Client: The target is a winged helix DNA-binding domain-containing protein.

Target sequence: MTREQQRDPGADGAAPDAYPTNGLDDTVHQRHRLGILTIAAEVERVEVAYLRDALELTAGNLSRHVSVLEEADLVEVEKGYHGRRPRTWIRITEAGRRALHAELDALQELLRRHRQAGAAH

Starting nanobody: QVQLQESGGGLVQPGGSLRLSCAASGFTFSLYAMSWVRQAPGEGREWVSSISYNGGSTYYADSVKGRFTIARDNVKNTLYLLMDSLKSDDTAVYYCARGNIRLRGEASSWGQGTQVTVSS

A model of the two together, with the target as the first chain:
């Protein structure tokens, strides 16, 4: 018995069909950014204060994630006022909707494969 | 520009059925959740039903559960509401709206509405 037998089992454990999560998008596939896009996709625009509360984020942390999404053209930031109070809204773009839907489709496929693998046991 | 055109309303007896349609144009229909809302005479607008962008999730107001079915055809860019077991309380103008309006209040994009009248 040699070290070569120990190496043979470790050559490649991944099946071709279980390819990595290639359909997942690093810009979208982050817990807070996915939350931002999912909420924003249900409405025409969403106020930043609502997002902060719903996702339990600090203003600074939310601002960072919104900036990442804005730089990728997945959201737009609208600034305005209600009375004399500044208010900020986030609007998902059509590119943002496409990116979100592609991410959700990839996650659904991953779950489908996982259930089928479990059923085969 | 977003355009929504409802049709299929009419006069029907209690227990009857109707199918409403909403033709959508001016936007990529398959990217958006859609809703049905109704307004009875002298009342505010009431959310009826919503459907996710791909039809994978449907939602209903308690007053219509089991009687109404929402559907969409993303090839024809059309939203539907199949209404069965109609009651006089269902008499209203029915509007389609872009978005899942239950979550954030009023929609910003509406159709012109179609009248449904349930009367003996």
């Amino acid at each position: 018995m040699t070290r070569e037998q120990q190496r043979d089992p470790g050559a490649d454990g991944a099946a071709p069909d279980a390819y990595p999560t290639n359909g997942l998008d690093d810009t979208v596939h982050q817990r807070h950014r996915l939350g931002i896009l999912t909420i924003a996709a249900e409405v025409e625009r969403v106020e930043v204060a609502y997002l902060r509360d719903a996702l339990e984020l600090t203003a600074g942390n939310l601002s960072r994630h919104v900036s990442v999404l804005e730089e990728a053209d997945l959201v737009e930031v609208e600034k305005g006022y209600h009375g004399r109070r500044p208010r900020t809204w986030i609007r998902i773009t059509e590119a943002g909707r496409r990116a979100l839907h592609a991410e959700l489709d990839a996650l659904q496929e991953l779950l489908r494969r996982h259930r089928q693998a479990g059923a085969a046991h | 520009q977003v355009q929504l055109q409802e049709s299929g309303g009419g006069l029907v007896q209690p227990g009857g059925s109707l199918r409403l349609s909403c033709a959508a144009s001016g936007f990529t229909f398959s990217l958006y959740a859609m809703s049905w809302v109704r307004q009875a005479p002298g009342e505010g607008r009431e959310w009826v039903s919503s459907i996710s962008y791909n039809g994978g999730s449907t939602y209903y107001a308690d007053s219509v559960k089991g009687r109404f079915t929402i559907a969409r055809d993303n090839v024809k860019n059309t939203l539907y509401l199949l209404m069965d077991s109609l009651k006089s309380d269902d008499t209203a103008v029915y509007y389609c709206a872009r978005g899942n309006i239950r979550l954030r209040g009023e929609a910003s994009s509406w159709g012109q509405g179609t009248q449904v009248t349930v009367s003996s």

Consultant: All the structures and binding changes we discuss are computed predictions for each variant, not measurements.

Client: Numbering each chain sequentially, binder Ile101 in CDR3 has no stable target contact. Does the Ile101 to Leu variant lose affinity?

Consultant: No, predicted affinity is about the same, so the starting design remains the running best. Leucine finds no lasting partner either. Elsewhere, binder Tyr53 gains a hydrogen bond to target Asp105, without evident benefit.

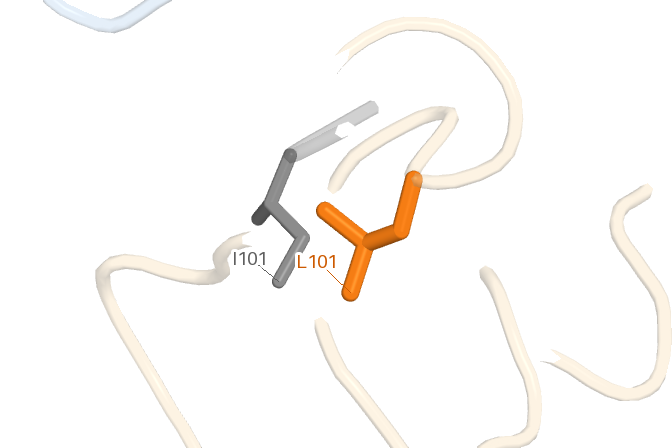
Binder Ile101 to Leu, with the old side chain gray and the new orange; target residues, otherwise blue, are too distant to appear. The close-ups each come from a single predicted structure, whose polar contacts are dashed; some don't hold up in repeat predictions, and the text doesn't count them.

Client: Binder Leu103 in CDR3 rests against target Glu42. Summarise the binding consequence of Leu103 to His.

Consultant: Essentially unaltered binding is predicted, and leucine stays. Histidine loses the Glu42 contact, while binder Ser108 now touches and hydrogen-bonds to target Glu44. These changes may offset each other.

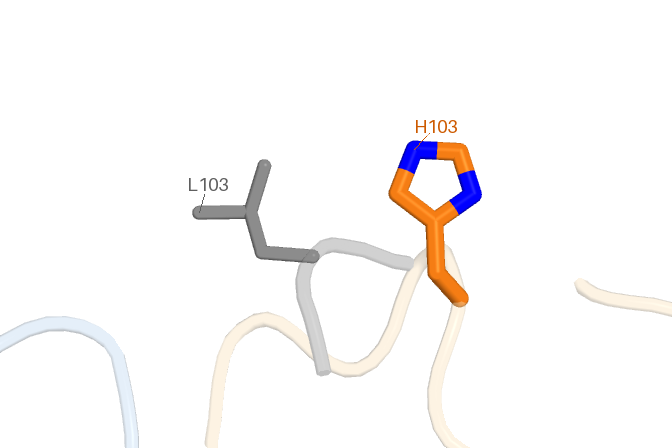
Binder Leu103 to His, with the old binder overlaid on the new pose and no target residue near enough to draw.

Client: Binder Tyr32 in CDR1 hydrogen-bonds to target Glu94 and lies against Arg97, while binder Ser108 in CDR3 grazes target Glu44. Is Tyr32 to His with Ser108 to Asp neutral for binding?

Consultant: No, it's predicted to be highly detrimental, and neither is kept. No reliable bound arrangement emerges. Losing the tyrosine contacts or placing a negative charge near Glu44 could each be responsible.

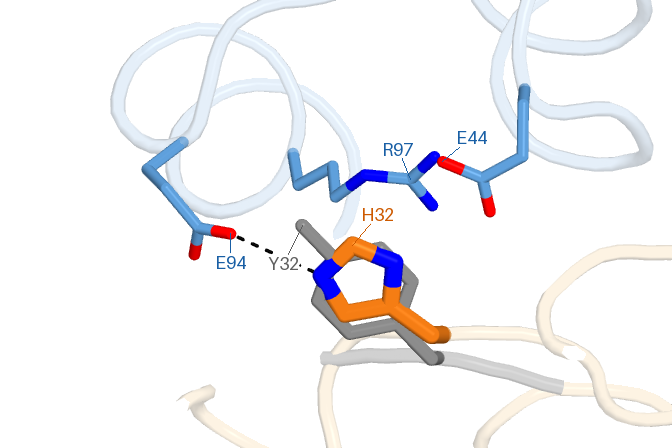
Binder Tyr32 to His, with target Glu44, Glu94 and Arg97.

Client: Binder Tyr53 in CDR2 leans on target His101, and binder Gly99 in CDR3 just brushes target Glu42. How does Tyr53 to Thr with Gly99 to Tyr alter recognition?

Consultant: Predicted recognition worsens greatly, so both are dropped. The binder cannot be placed with confidence. Threonine may be too small to cover His101, or tyrosine too bulky at position 99.

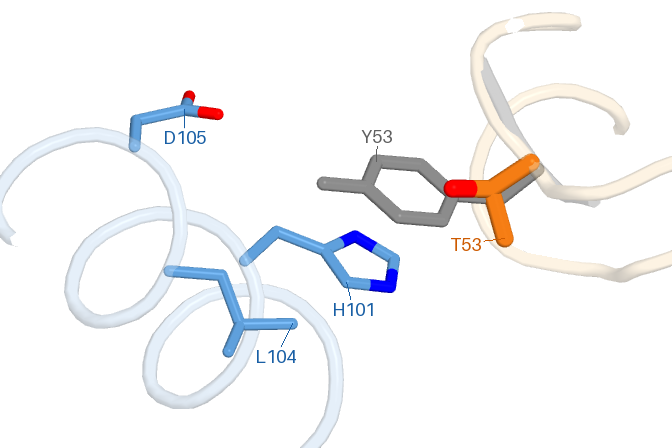
Binder Tyr53 to Thr, overlaid on the earlier pose, with target His101, Leu104 and Asp105.

Client: State how binder Tyr32 to Gln alone, replacing the ring beside target Glu94 and Arg97, alters the interaction.

Consultant: The modelled interaction is sharply diminished, with no dependable pose, and tyrosine stays. Glutamine can form hydrogen bonds, so that ability alone seems insufficient here.

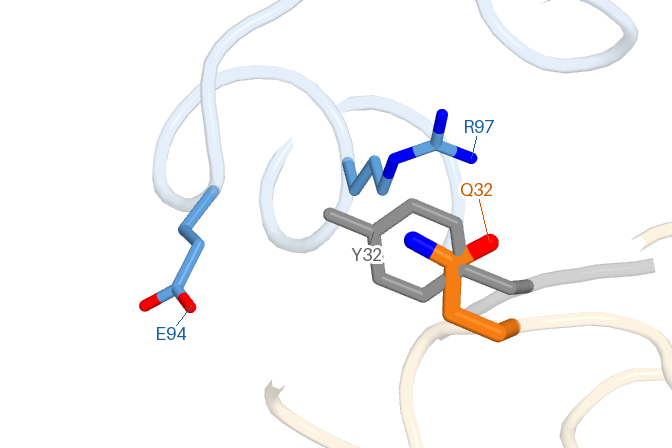
Binder Tyr32 to Gln, with target Glu94 and Arg97.

Client: Binder Tyr32 to Leu offers those same target residues a hydrophobic side chain. Does this variant lose affinity?

Consultant: Yes, much of the predicted affinity is lost, and it is set aside. Its placement is uncertain. Branched leucine probably cannot reproduce the ring's flat face or the hydroxyl's reach.

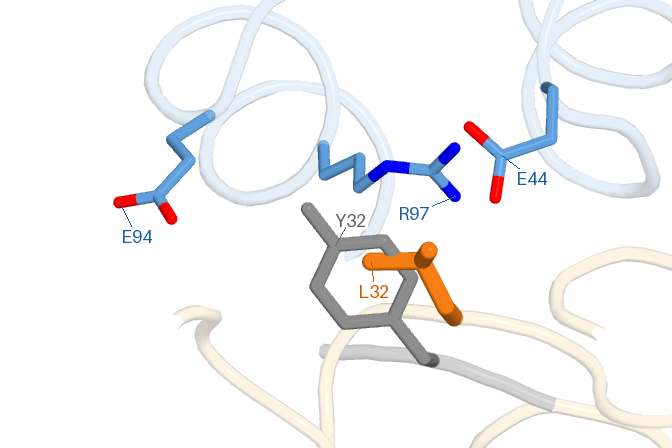
Binder Tyr32 to Leu, with target Glu44, Glu94 and Arg97.

Client: Summarise the consequence of binder Tyr32 to Arg, which puts a positive charge where tyrosine bonds to target Glu94.

Consultant: Greatly reduced binding is predicted, with no trustworthy complex, so the running best stands. Arginine could in principle pair with Glu94, but neighbouring target Arg97 may repel it.

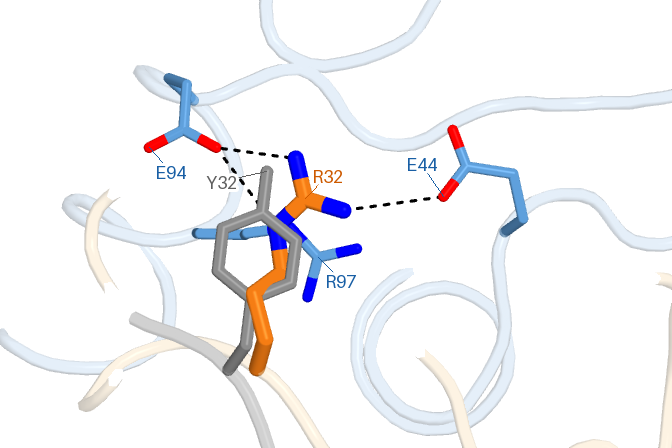
Binder Tyr32 to Arg, with target Glu44, Glu94 and Arg97.

Client: In the binder's CDR2, Ser52 has no lasting target contact and Tyr53 meets target His101. Is Ser52 to Asn with Tyr53 to Trp neutral?

Consultant: No, it's predicted to be beneficial, and this becomes the running best. Trp53 still lies against His101, Asn52 has no steady partner, and binder Ser108 gains packing and a hydrogen bond with target Glu44. The larger ring may cover the target helix better, but neither mutation is tested alone.

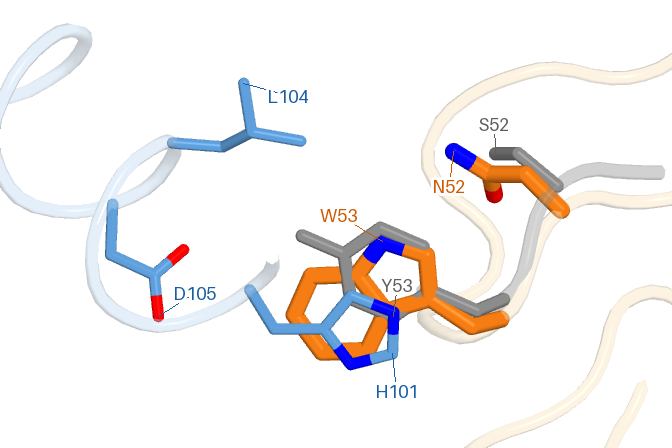
Binder Tyr53 to Trp and Ser52 to Asn, with target His101, Leu104 and Asp105.

Client: Binder Tyr32 now lies against target Glu94 and Arg97, keeping its hydrogen bond, and binder Ser108 bonds to target Glu44. How does Tyr32 to Thr with Ser108 to Met alter recognition?

Consultant: Recognition worsens severely in the prediction, and the pair is discarded. There is no credible pose to inspect, but both mutations plausibly remove hydrogen bonds to the glutamates.

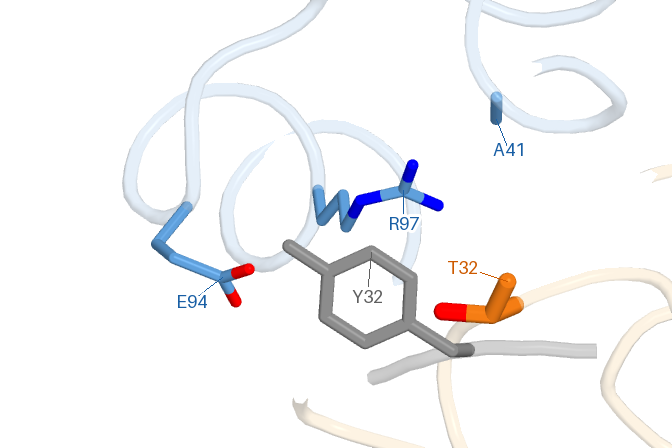
Binder Tyr32 to Thr, with target Ala41, Glu94 and Arg97.

Client: In the binder's CDR1, Ser30 skims target His101, while Tyr32 engages target Glu94 and Arg97. State how Ser30 to Leu with Tyr32 to Ala alters the interaction.

Consultant: The computed interaction is greatly diminished, leaving the pose unresolved, and neither carries forward. Cutting tyrosine down to a methyl group is the likelier cause, though Leu30 may contribute.

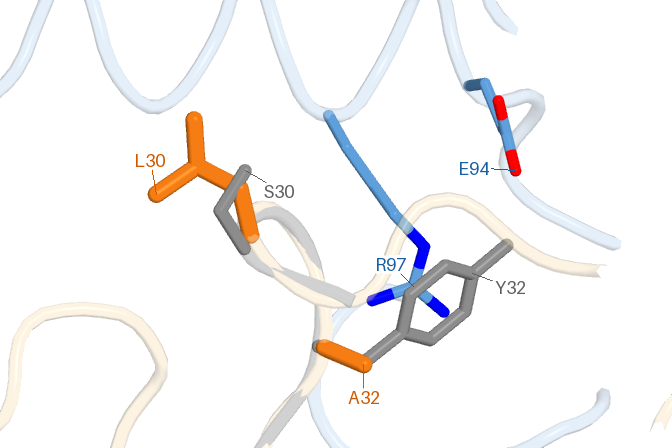
Binder Tyr32 to Ala and Ser30 to Leu, overlaid on the earlier pose, with target Glu94 and Arg97.

Client: With binder Asn52 and Trp53 present, does Tyr32 to Leu, at the contact with target Glu94 and Arg97, lose affinity?

Consultant: Yes, predicted affinity again falls steeply, and tyrosine is retained. No convincing pose appears, so the CDR2 gain apparently cannot compensate.

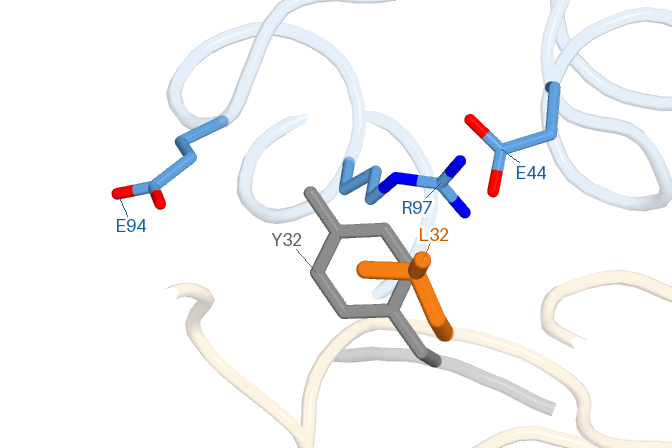
Binder Tyr32 to Leu, with target Glu44, Glu94 and Arg97.

Client: Binder Tyr32 to Phe keeps the ring but removes the hydroxyl that bonds to target Glu94. Summarise the consequence.

Consultant: Reduced binding is predicted, less drastically than with leucine, and the running best holds. Phenylalanine still rests on target Arg97 but loses Glu94, and binder Thr28 also loses its hydrogen bond to that glutamate. This suggests the ring maintains the pose while the hydroxyl secures CDR1 against Glu94.

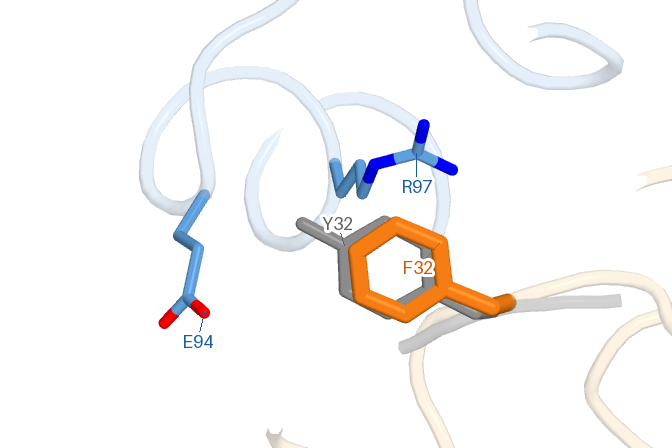
Binder Tyr32 to Phe, with target Glu94 and Arg97.

Client: Binder Gly99 makes only glancing contact with target Glu42. Is Gly99 to Asn neutral?

Consultant: No, it's predicted to be beneficial, and it joins the running best. Asparagine nestles against target Glu42 and Val43 and hydrogen-bonds to Glu44 and Arg97. An amide both donates and accepts hydrogen bonds, which likely suits this spot between an acidic loop residue and a basic helix residue.

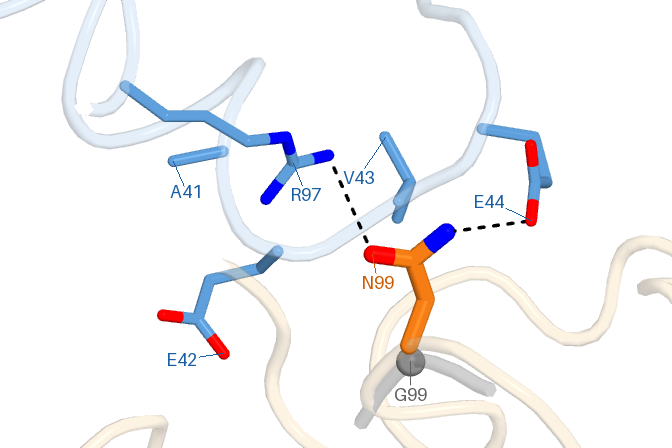
Binder Gly99 to Asn, with target Ala41, Glu42, Val43, Glu44 and Arg97.

Client: Binder Ala107 in CDR3 scarcely reaches target Glu44. How does Ala107 to Asp alter recognition?

Consultant: Predicted recognition improves, and the mutation is kept. Aspartate lies against target Glu44 and Arg45 and forms a salt bridge with Arg45, while binder Asn100 regains packing against target Glu42. The charge pairing probably outweighs any repulsion from Glu44.

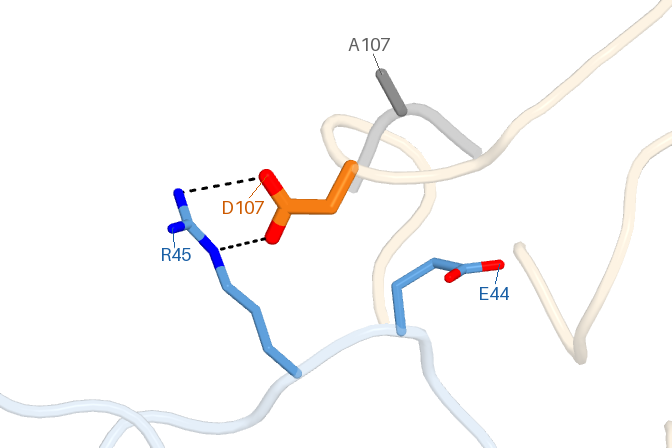
Binder Ala107 to Asp, with target Glu44 and Arg45.

Client: Binder Leu31 in CDR1 sits among target Glu94, Arg97, Arg98 and His101, with a backbone hydrogen bond to Arg97. Binder Tyr32 shares Glu94 and Arg97. State how Leu31 to Thr with Tyr32 to Asp alters the interaction.

Consultant: The predicted interaction is heavily diminished, with no reliable pose, and both are rejected. Threonine may cover less of the helix, and aspartate may repel Glu94, but their effects cannot be separated.

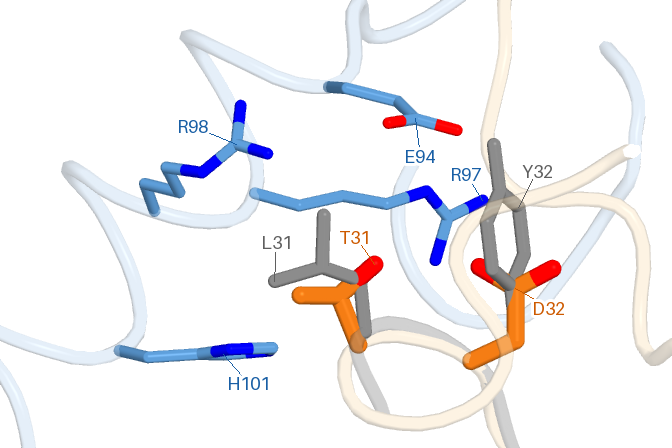
Binder Leu31 to Thr and Tyr32 to Asp, overlaid on the earlier pose, with target Glu94, Arg97, Arg98 and His101.

Client: Binder Leu103 still rests against target Glu42. Does the Leu103 to Phe variant lose affinity?

Consultant: No, predicted affinity is roughly preserved, and leucine stays. Phenylalanine keeps the Glu42 contact. Binder Thr28 loses a backbone hydrogen bond to target Glu94, and binder Arg104 leaves target Val43. The contacts don't explain why these losses cost so little.

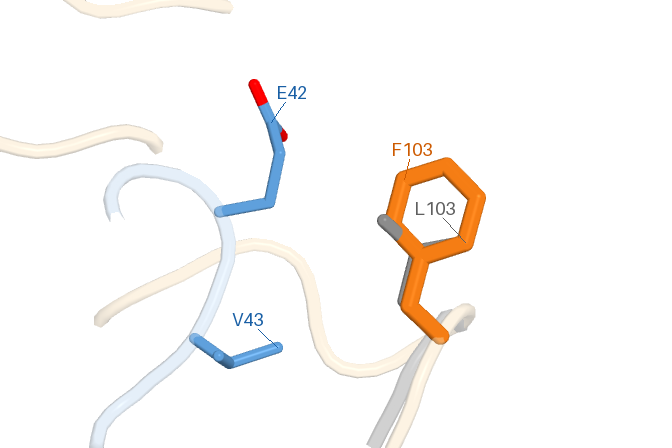
Binder Leu103 to Phe, with target Glu42 and Val43.

Client: Which design is best overall?

Consultant: The one carrying Ser52 to Asn, Tyr53 to Trp, Gly99 to Asn and Ala107 to Asp. It is predicted to bind far better than the start, with a confidently modelled interface.

Final sequence: QVQLQESGGGLVQPGGSLRLSCAASGFTFSLYAMSWVRQAPGEGREWVSSINWNGGSTYYADSVKGRFTIARDNVKNTLYLLMDSLKSDDTAVYYCARNNIRLRGEDSSWGQGTQVTVSS

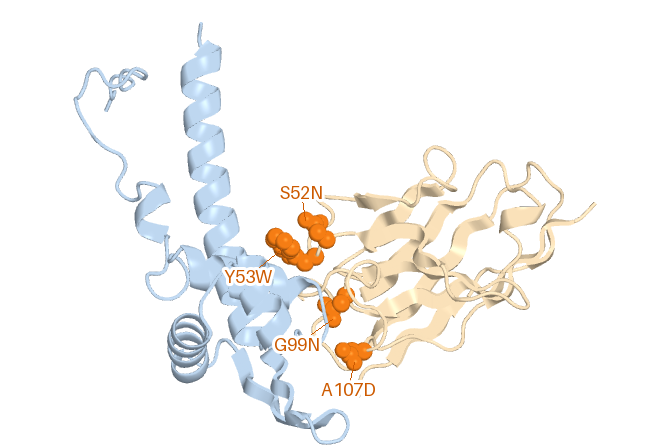
The final complex, with the target pale blue, the binder pale orange and side chains that differ from the start as orange spheres.

Client: What does this target want from a binder?

Consultant: Along the target helix from Glu94 to Leu104, the predictions favor binder Tyr32 above all, apparently for both ring and hydroxyl. Beside it, binder Thr28 hydrogen-bonds to Glu94 and binder Leu31 supplies hydrophobic packing. Binder Trp53, favored together with Asn52, covers target His101 and Leu104 in the final design.

Against target Glu42 to Arg45, they favor matched polar side chains in the binder's CDR3: Asn99 linking target Glu44 and Arg97, Asn100 bonding to Glu42, binder Arg98 pairing with Glu44, and Asp107 pairing with Arg45. Binder positions 101 and 103 tolerate the changes tried, without gain.

They disfavor replacing Tyr32, even with phenylalanine. On the weaker evidence of a paired mutation, they also argue against combining a small residue at binder position 53 with a bulky one at 99.